Scientist: The target is 6,7-dimethyl-8-ribityllumazine synthase from the Terrabacteria group: MSGDGSPEIEVDGSGLRVAVVAARWHAETMDGLLAGARRALEASGVTEVTEVRVPGAFELPVAAARLARAGHDAVVALGVVIRGGTPHFDYVCDAATQGLTQVAVTTGVPIGFGVLTVDNEAQALHRAGLRGSREDKGAEAVLAALETVVALRGVAPLPQG

The starting design is a 92-residue minibinder: MAARYREMDIEDFTEEEIRAMLRFVYYAAFRFYARRHGGDLEGLTLERLLSEEDMEYVRKRLEYYSRLLGEEEVRELFEEYLREFIEELRRR

The predicted pose of the binder on its target:
Amino acid sequence: MSGDGSPEIEVDGSGLRVAVVAARWHAETMDGLLAGARRALEASGVTEVTEVRVPGAFELPVAAARLARAGHDAVVALGVVIRGGTPHFDYVCDAATQGLTQVAVTTGVPIGFGVLTVDNEAQALHRAGLRGSREDKGAEAVLAALETVVALRGVAPLPQG
Amino acid sequence: MAARYREMDIEDFTEEEIRAMLRFVYYAAFRFYARRHGGDLEGLTLERLLSEEDMEYVRKRLEYYSRLLGEEEVRELFEEYLREFIEELRRR
């Protein structure tokens, strides 16, 4: 029941303004992540979408911050970091993850994390919602962001925080 | 679905945004260096940091950001961010 999962679910994104920021490197995998994200946005009823492309994963946090501050209801960040060609892998993963987390906490805008951190390109392709893939991480990032938006609508900001 | 599209290159980022990206890069490199050297960051210079093995990507990112900020500012920010990083460690 779960593995198929089109969860359907139920996430109603109508009326939301969503931004997608995606790195340029690793084009085939990025095309898959973007296609999955677009499918999930369409299936959720989101009609106001801004897509921004940036050079690489290091640029995702600052672009996401600008988009979050521009009034989008959610920002989805997509990228690929592959260990096999990246001796500095841990640094790139740390910078992207901490930067995107900081954007979410400081702005209050949900960030969908679709940055793949994998050992090789084949692993990346298998998570990008392409033919034969077992996972669709672009779509998952969208759905997580939208679910968070919906969950927060049900919780008014508390007086003490 | 109606989507707006934009491509960003280095000239589309503000200097403040580039400084934020540079801070993330330096902090990650400081953690890596500290882990290799028992937590000791005293006297670390940018030249010594960049002479470590596996720093080529950091070097390339610094070159990329210096195209907007200039090499002098990238070097000055190394000193500033190293000082901040060390102070944050001491507050724990």
């Amino acid at each position: 029941m779960s593995g198929d999962g089109s969860p359907e679910i139920e996430v109603d994104g109508s009326g939301l303004r969503v931004a997608v920021v995606a790195a340029r490197w690793h084009a085939e995998t990025m095309d898959g992540l973007l296609a999955g994200a677009r499918r999930a946005l369409e299936a959720s009823g989101v009609t106001e979408v801004t897509e921004v492309r940036v050079p690489g994963a290091f640029e995702l946090p600052v672009a996401a911050a600008r988009l979050a501050r521009a009034g989008h209801d959610a920002v989805v960040a997509l990228g690929v970091v592959i260990r096999g060609g990246t001796p500095h892998f841990d640094y790139v993963c740390d910078a992207a993850t901490q930067g995107l987390t900081q954007v979410a906490v400081t702005t209050g805008v949900p960030i969908g994390f679709g940055v793949l951190t994998v050992d090789n390109e084949a692993q990346a392709l298998h998570r990008a919602g392409l033919r034969g893939s077992r996972e669709d991480k672009g779509a998952e990032a969208v759905l997580a962001a939208l679910e968070t938006v919906v969950a927060l609508r049900g919780v008014a900001p508390l007086p003490q925080g | 679905m109606a989507a707006r599209y934009r491509e960003m290159d280095i000239e589309d980022f503000t200097e403040e945004e580039i400084r934020a990206m540079l801070r993330f890069v330096y902090y990650a490199a400081f953690r890596f260096y500290a882990r290799r050297h028992g937590g000791d960051l005293e006297g670390l210079t940018l030249e010594r940091l960049l002479s470590e093995e596996d720093m080529e990507y950091v070097r390339k990112r610094l070159e990329y950001y210096s195209r907007l900020l200039g090499e002098e500012e990238v070097r000055e920010l190394f000193e500033e961010y190293l000082r901040e990083f060390i102070e944050e460690l001491r507050r724990r």

Where do they meet?

Colleague: The binder's first strand pairs with the target strand running through V49, E51 and R53. Binder helices cover the target's F58, E59, V62 and R66, reaching toward H88 and Y91. All structures and binding effects here come from computation rather than measurement. Each round is compared with the template, the best design so far.

Scientist: Might the M8I+M21K+V58W variant be expected to bind the target more poorly?

Colleague: Yes, far poorer binding is expected. In the template, binder M8 lies against target V52 and V54, M21 against E59 and V62, and V58 against Y91. The variant has no reliable pose. Branching, a charge beside a greasy patch or a bulky ring could each be responsible.

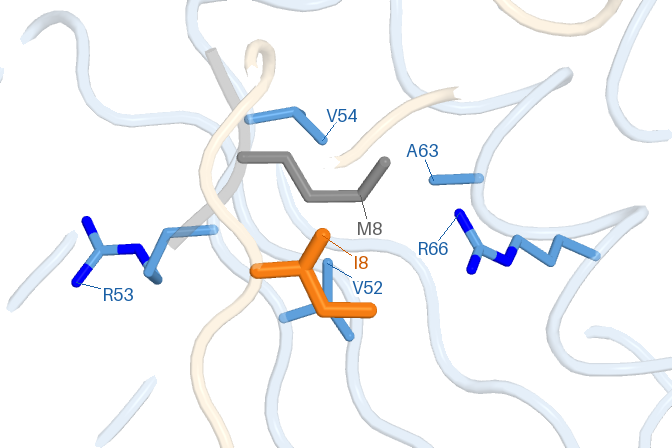
M8I beside target V52, R53 and V54, with the old side chain gray, the new one orange and target residues blue. Dashes in these pictures mark polar contacts in a single prediction; a bond that most other predictions lack is treated as absent in the text.

Scientist: Does M8W+T14E+E17Y sacrifice binding strength?

Colleague: Yes, a great deal of predicted strength, and the binder's placement becomes uncertain. Tryptophan may crowd the space M8 occupies, while tyrosine cannot keep binder E17's salt bridge to target R66. Binder T14 only grazes that arginine. Their separate effects are unknown.

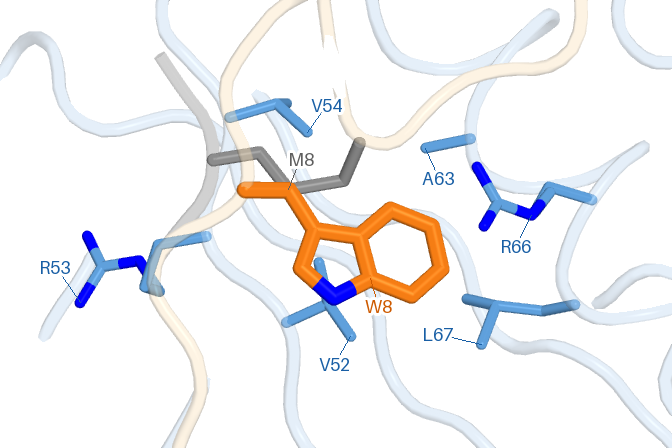
M8W with target V52, V54, A63 and L67.

Scientist: What's F13L likely to do to binding?

Colleague: Likely diminish it sharply. Binder F13 sits in a loop and rests on target E59 and V62. Leucine is also hydrophobic, yet no dependable pose emerges, suggesting that the ring's size or flat shape matters.

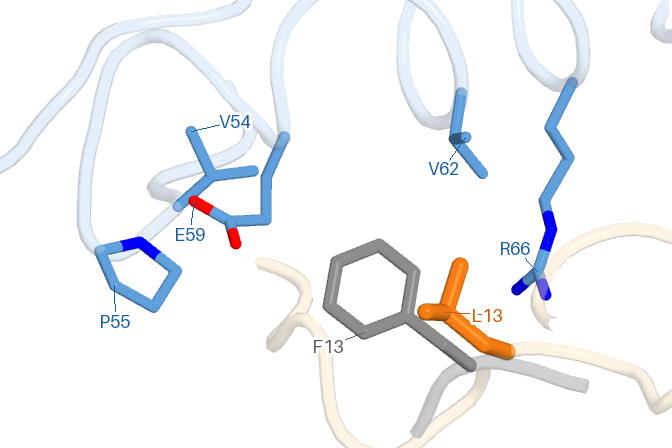
F13L near target E59, V62 and R66.

Scientist: Might M8R+E17N+D54Y be expected to bind more poorly?

Colleague: Yes, much more poorly, with no convincing modelled complex. Arginine brings charge to the target valines that binder M8 covers, and asparagine gives up the charge pairing with target R66. Binder D54 only brushes target P87, H88 and Y91. None of these replacements can be blamed alone.

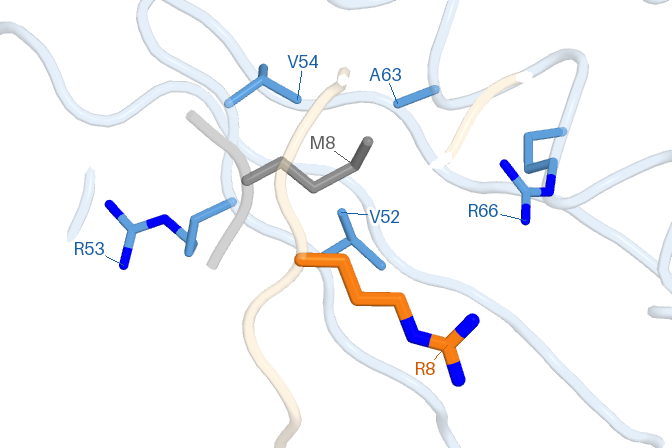
M8R among target V52, V54 and R66.

Scientist: Does F13I sacrifice binding strength?

Colleague: Yes, predicted strength falls steeply, and again the pose is unresolved. Like leucine, isoleucine is greasy but smaller than phenylalanine, and it probably cannot cover target E59 and V62 in the same way.

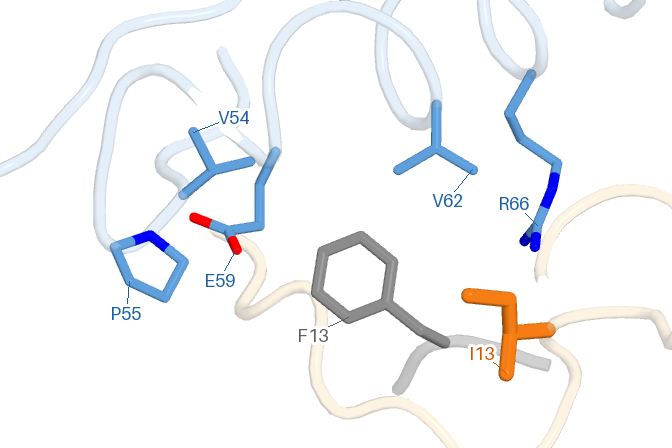
F13I near target E59, V62 and R66.

Scientist: What's A2G+E7K+D12K likely to do to binding?

Colleague: Likely diminish it, leaving no trustworthy pose. Binder A2 makes backbone hydrogen bonds with target T47 and V49, E7 forms a salt bridge with target R24, and D12 bonds through its backbone to target R66. Glycine may loosen the chain, and the lysines may be repelled by those arginines.

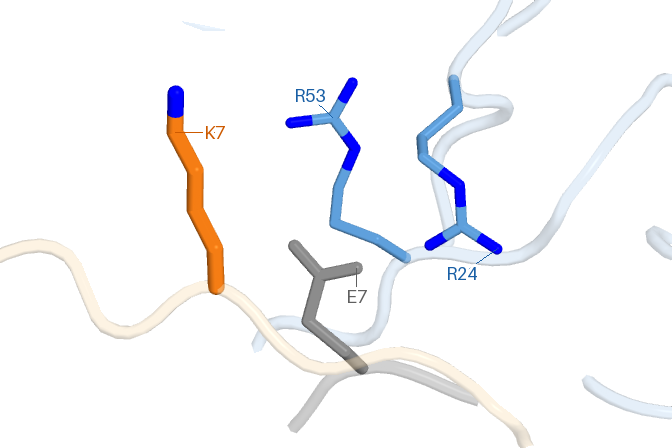
E7K with target R24 and R53, the variant laid onto the template's pose.

Scientist: Might F13N be expected to bind more poorly?

Colleague: Yes, far weaker binding is expected, without a settled pose. Small, polar asparagine is a poor substitute for a ring against target V62. With leucine and isoleucine also losing, the simplest inference is that this spot needs a broad aromatic side chain.

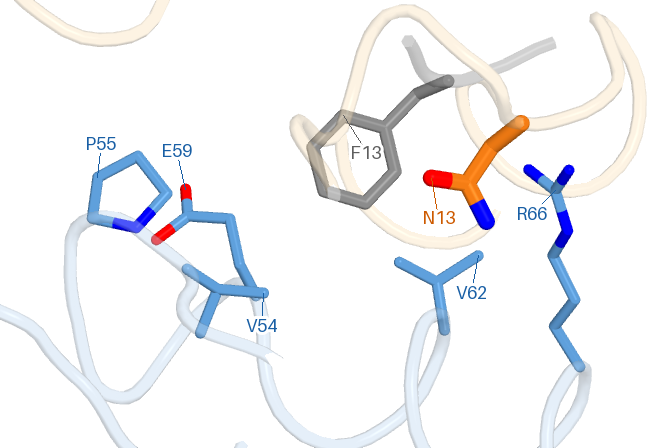
F13N near target E59, V62 and R66.

Scientist: Does A2T+R6G+E17F sacrifice binding strength?

Colleague: Yes, the predicted loss is large, and no clear pose remains. Binder A2 and R6 pair with the target through their backbones, and glycine could make that strand floppier. Phenylalanine also removes binder E17's salt bridge to target R66. The causes cannot be separated here.

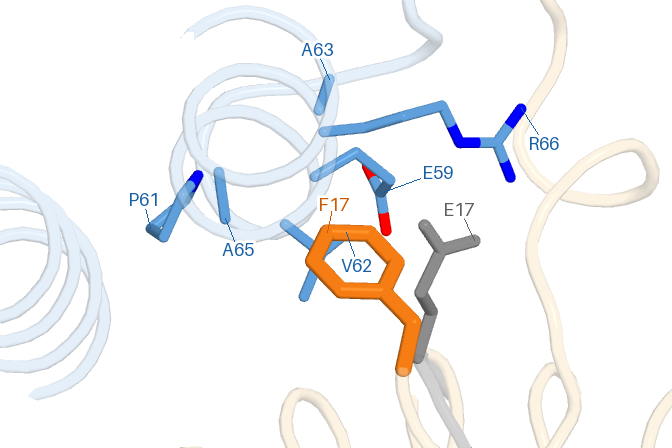
E17F near target V62 and R66, the variant laid onto the template's pose.

Scientist: What's Y57I likely to do to binding?

Colleague: Likely enhance it, so this variant becomes the template. Binder Y57, in the third helix, lies against target F58 and H88, whereas isoleucine touches target V92. A compact hydrophobic side chain may settle better there, though that exchange of contacts does not fully explain the gain.

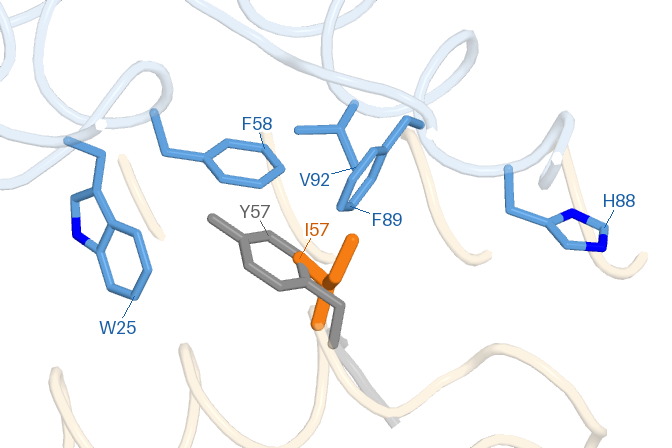
Y57I with target F58, H88 and V92.

Scientist: Might A3P+F32I+D54P be expected to bind more poorly?

Colleague: No; binding should be similar, and the template stays. Binder A3 has no consistent contact, while proline meets target E42, V46 and V49. Binder I32 keeps F32's contact with target Y91 and adds H88, which binder position 54 touches before and after. The pose also shifts: binder R4 trades its backbone bond to target E51 for one to T47, and E7 loses its salt bridge to target R24. Gains and losses may cancel.

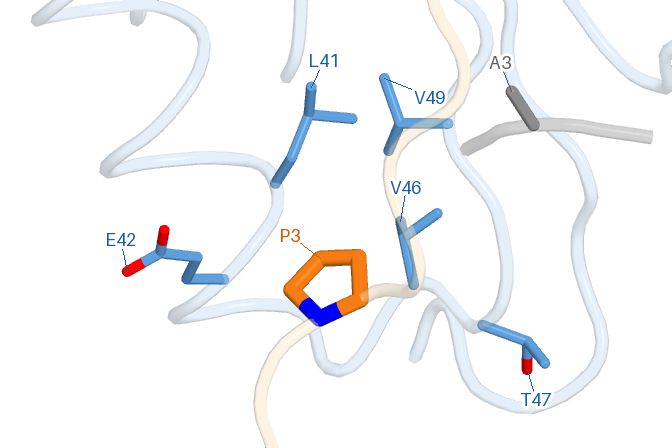
A3P near target E42, V46 and V49, the old binder laid onto the new pose.

Scientist: Does E17I sacrifice binding strength?

Colleague: Yes, heavily, according to the prediction, which finds no firm pose. Isoleucine might still cover target V62, but it cannot pair with R66. This lone replacement points to the importance of binder E17's charge, consistent with the losses in the variants carrying tyrosine, asparagine or phenylalanine there.

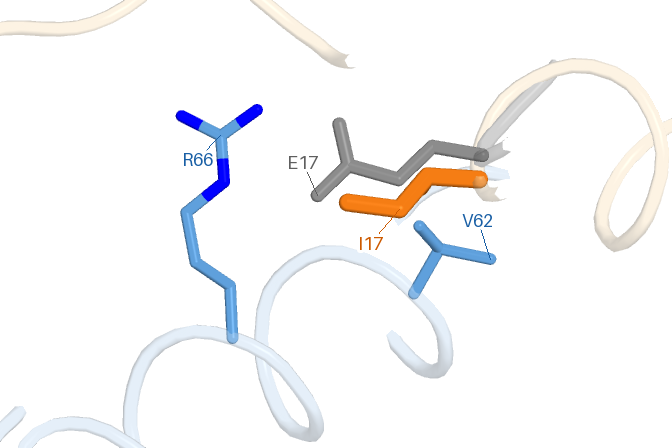
E17I beside target V62 and R66, the variant laid onto the template's pose.

Scientist: What's R4N likely to do to binding?

Colleague: Likely very little, so the template keeps arginine. Binder N4 preserves the backbone hydrogen bond to target E51 and also touches T50. Strand pairing uses main-chain atoms, which probably explains the tolerance.

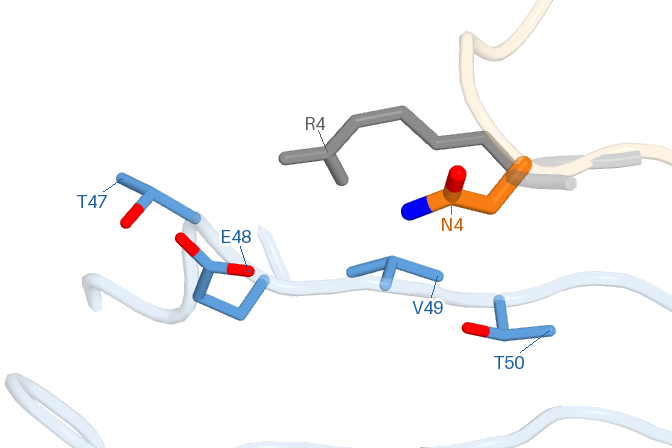
R4N alongside target T47, E48, V49 and T50.

Scientist: Might I10M+V58F+R61H be expected to bind more poorly?

Colleague: No; it should bind far better, and it becomes the template. Binder I10 and V58 have no lasting target contact in the outgoing template. Now M10 reaches target V54 and P55, and the binder's F58 meets the target's F58 and H88. Binder H61 gives up R61's salt bridge to target E59, but keeps touching target F58 and adds W25.

Longer reach and rings packed against rings plausibly help, though no single replacement can take the credit. The pose shifts too, with binder R4 bonding to target T47 and Y5 lying on target R38 and V49. Those contacts also appear with A3P+F32I+D54P, so they alone seem insufficient.

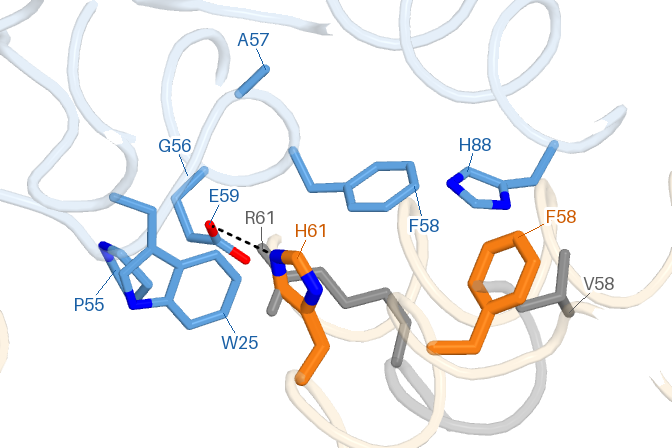
R61H and V58F with target W25, F58, E59 and H88.

Scientist: Does R6G sacrifice binding strength?

Colleague: Yes, predicted strength drops. Binder R6 makes backbone hydrogen bonds with target V49 and E51, and glycine keeps only the link to E51. Binder Y5, M8 and D12 also lose contact with target R38, T50 and R66, respectively. Glycine's flexibility probably loosens the strand and the loop after it.

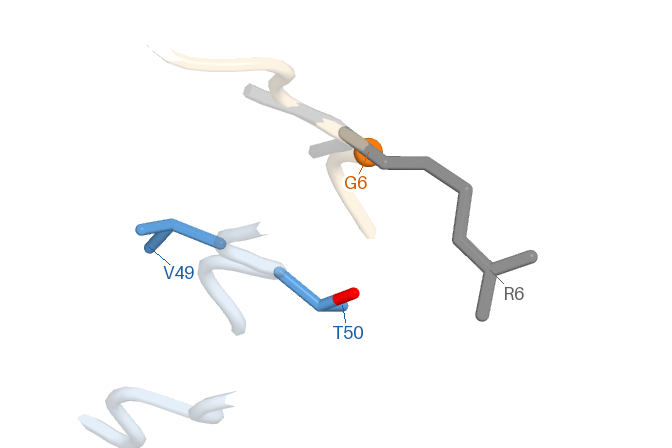
R6G beside target V49 and T50.

Scientist: What's F24I likely to do to binding?

Colleague: Likely diminish it greatly. Binder F24, in the first helix, spans target P61, V62, A95 and G99. Isoleucine keeps the others but loses V62. The pose shifts, with binder A2 bonding to target T47 and V49 while R4 lets go of T47 and Y5 leaves R38 and V49. The large ring may be needed to fill this hydrophobic patch and steady the binder.

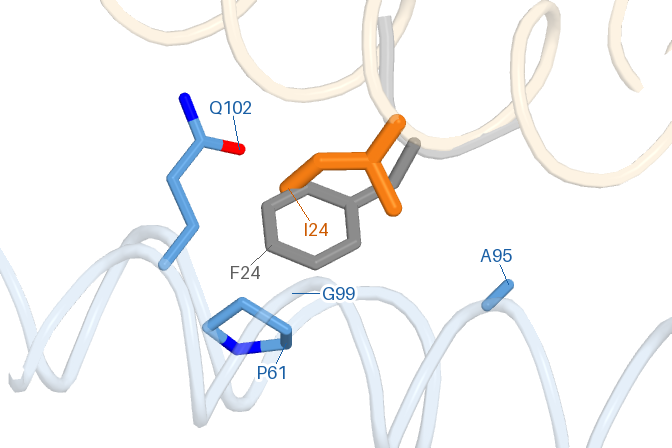
F24I with target P61, A95 and G99, the old binder laid onto the new pose.

Scientist: Which design comes out best overall?

Colleague: The one carrying I10M+Y57I+V58F+R61H, which has a confidently modelled interface and is predicted to bind far better than the starting design.

Its sequence is: MAARYREMDMEDFTEEEIRAMLRFVYYAAFRFYARRHGGDLEGLTLERLLSEEDMEIFRKHLEYYSRLLGEEEVRELFEEYLREFIEELRRR

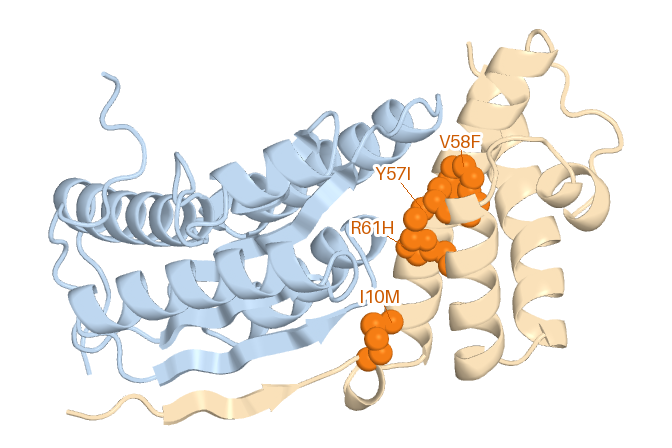
The whole final complex, with the target pale blue, the binder pale orange and side chains that differ from the start as orange spheres.

Scientist: So what does this target want from a binder?

Colleague: The predictions favor a firm strand at binder positions 4 to 8, paired with the target from T47 to R53. Position 4 accepts asparagine, but glycine at 6 is unfavorable. In the center they favor phenylalanine at binder 13, finally lying against target V52, A63 and R66, glutamate at 17 facing target R66, and phenylalanine at 24 over target P61, V62, A95 and G99.

They also favor compact isoleucine at binder 57 and, as a group, methionine at 10 with rings at 58 and 61, covering target P55, W25, F58 and H88. Methionines at binder 8 and 21 are prudent to keep, although they change only alongside other residues. The main things to avoid are shrinking the rings at 13 and 24, removing the charge at 17 and loosening the strand.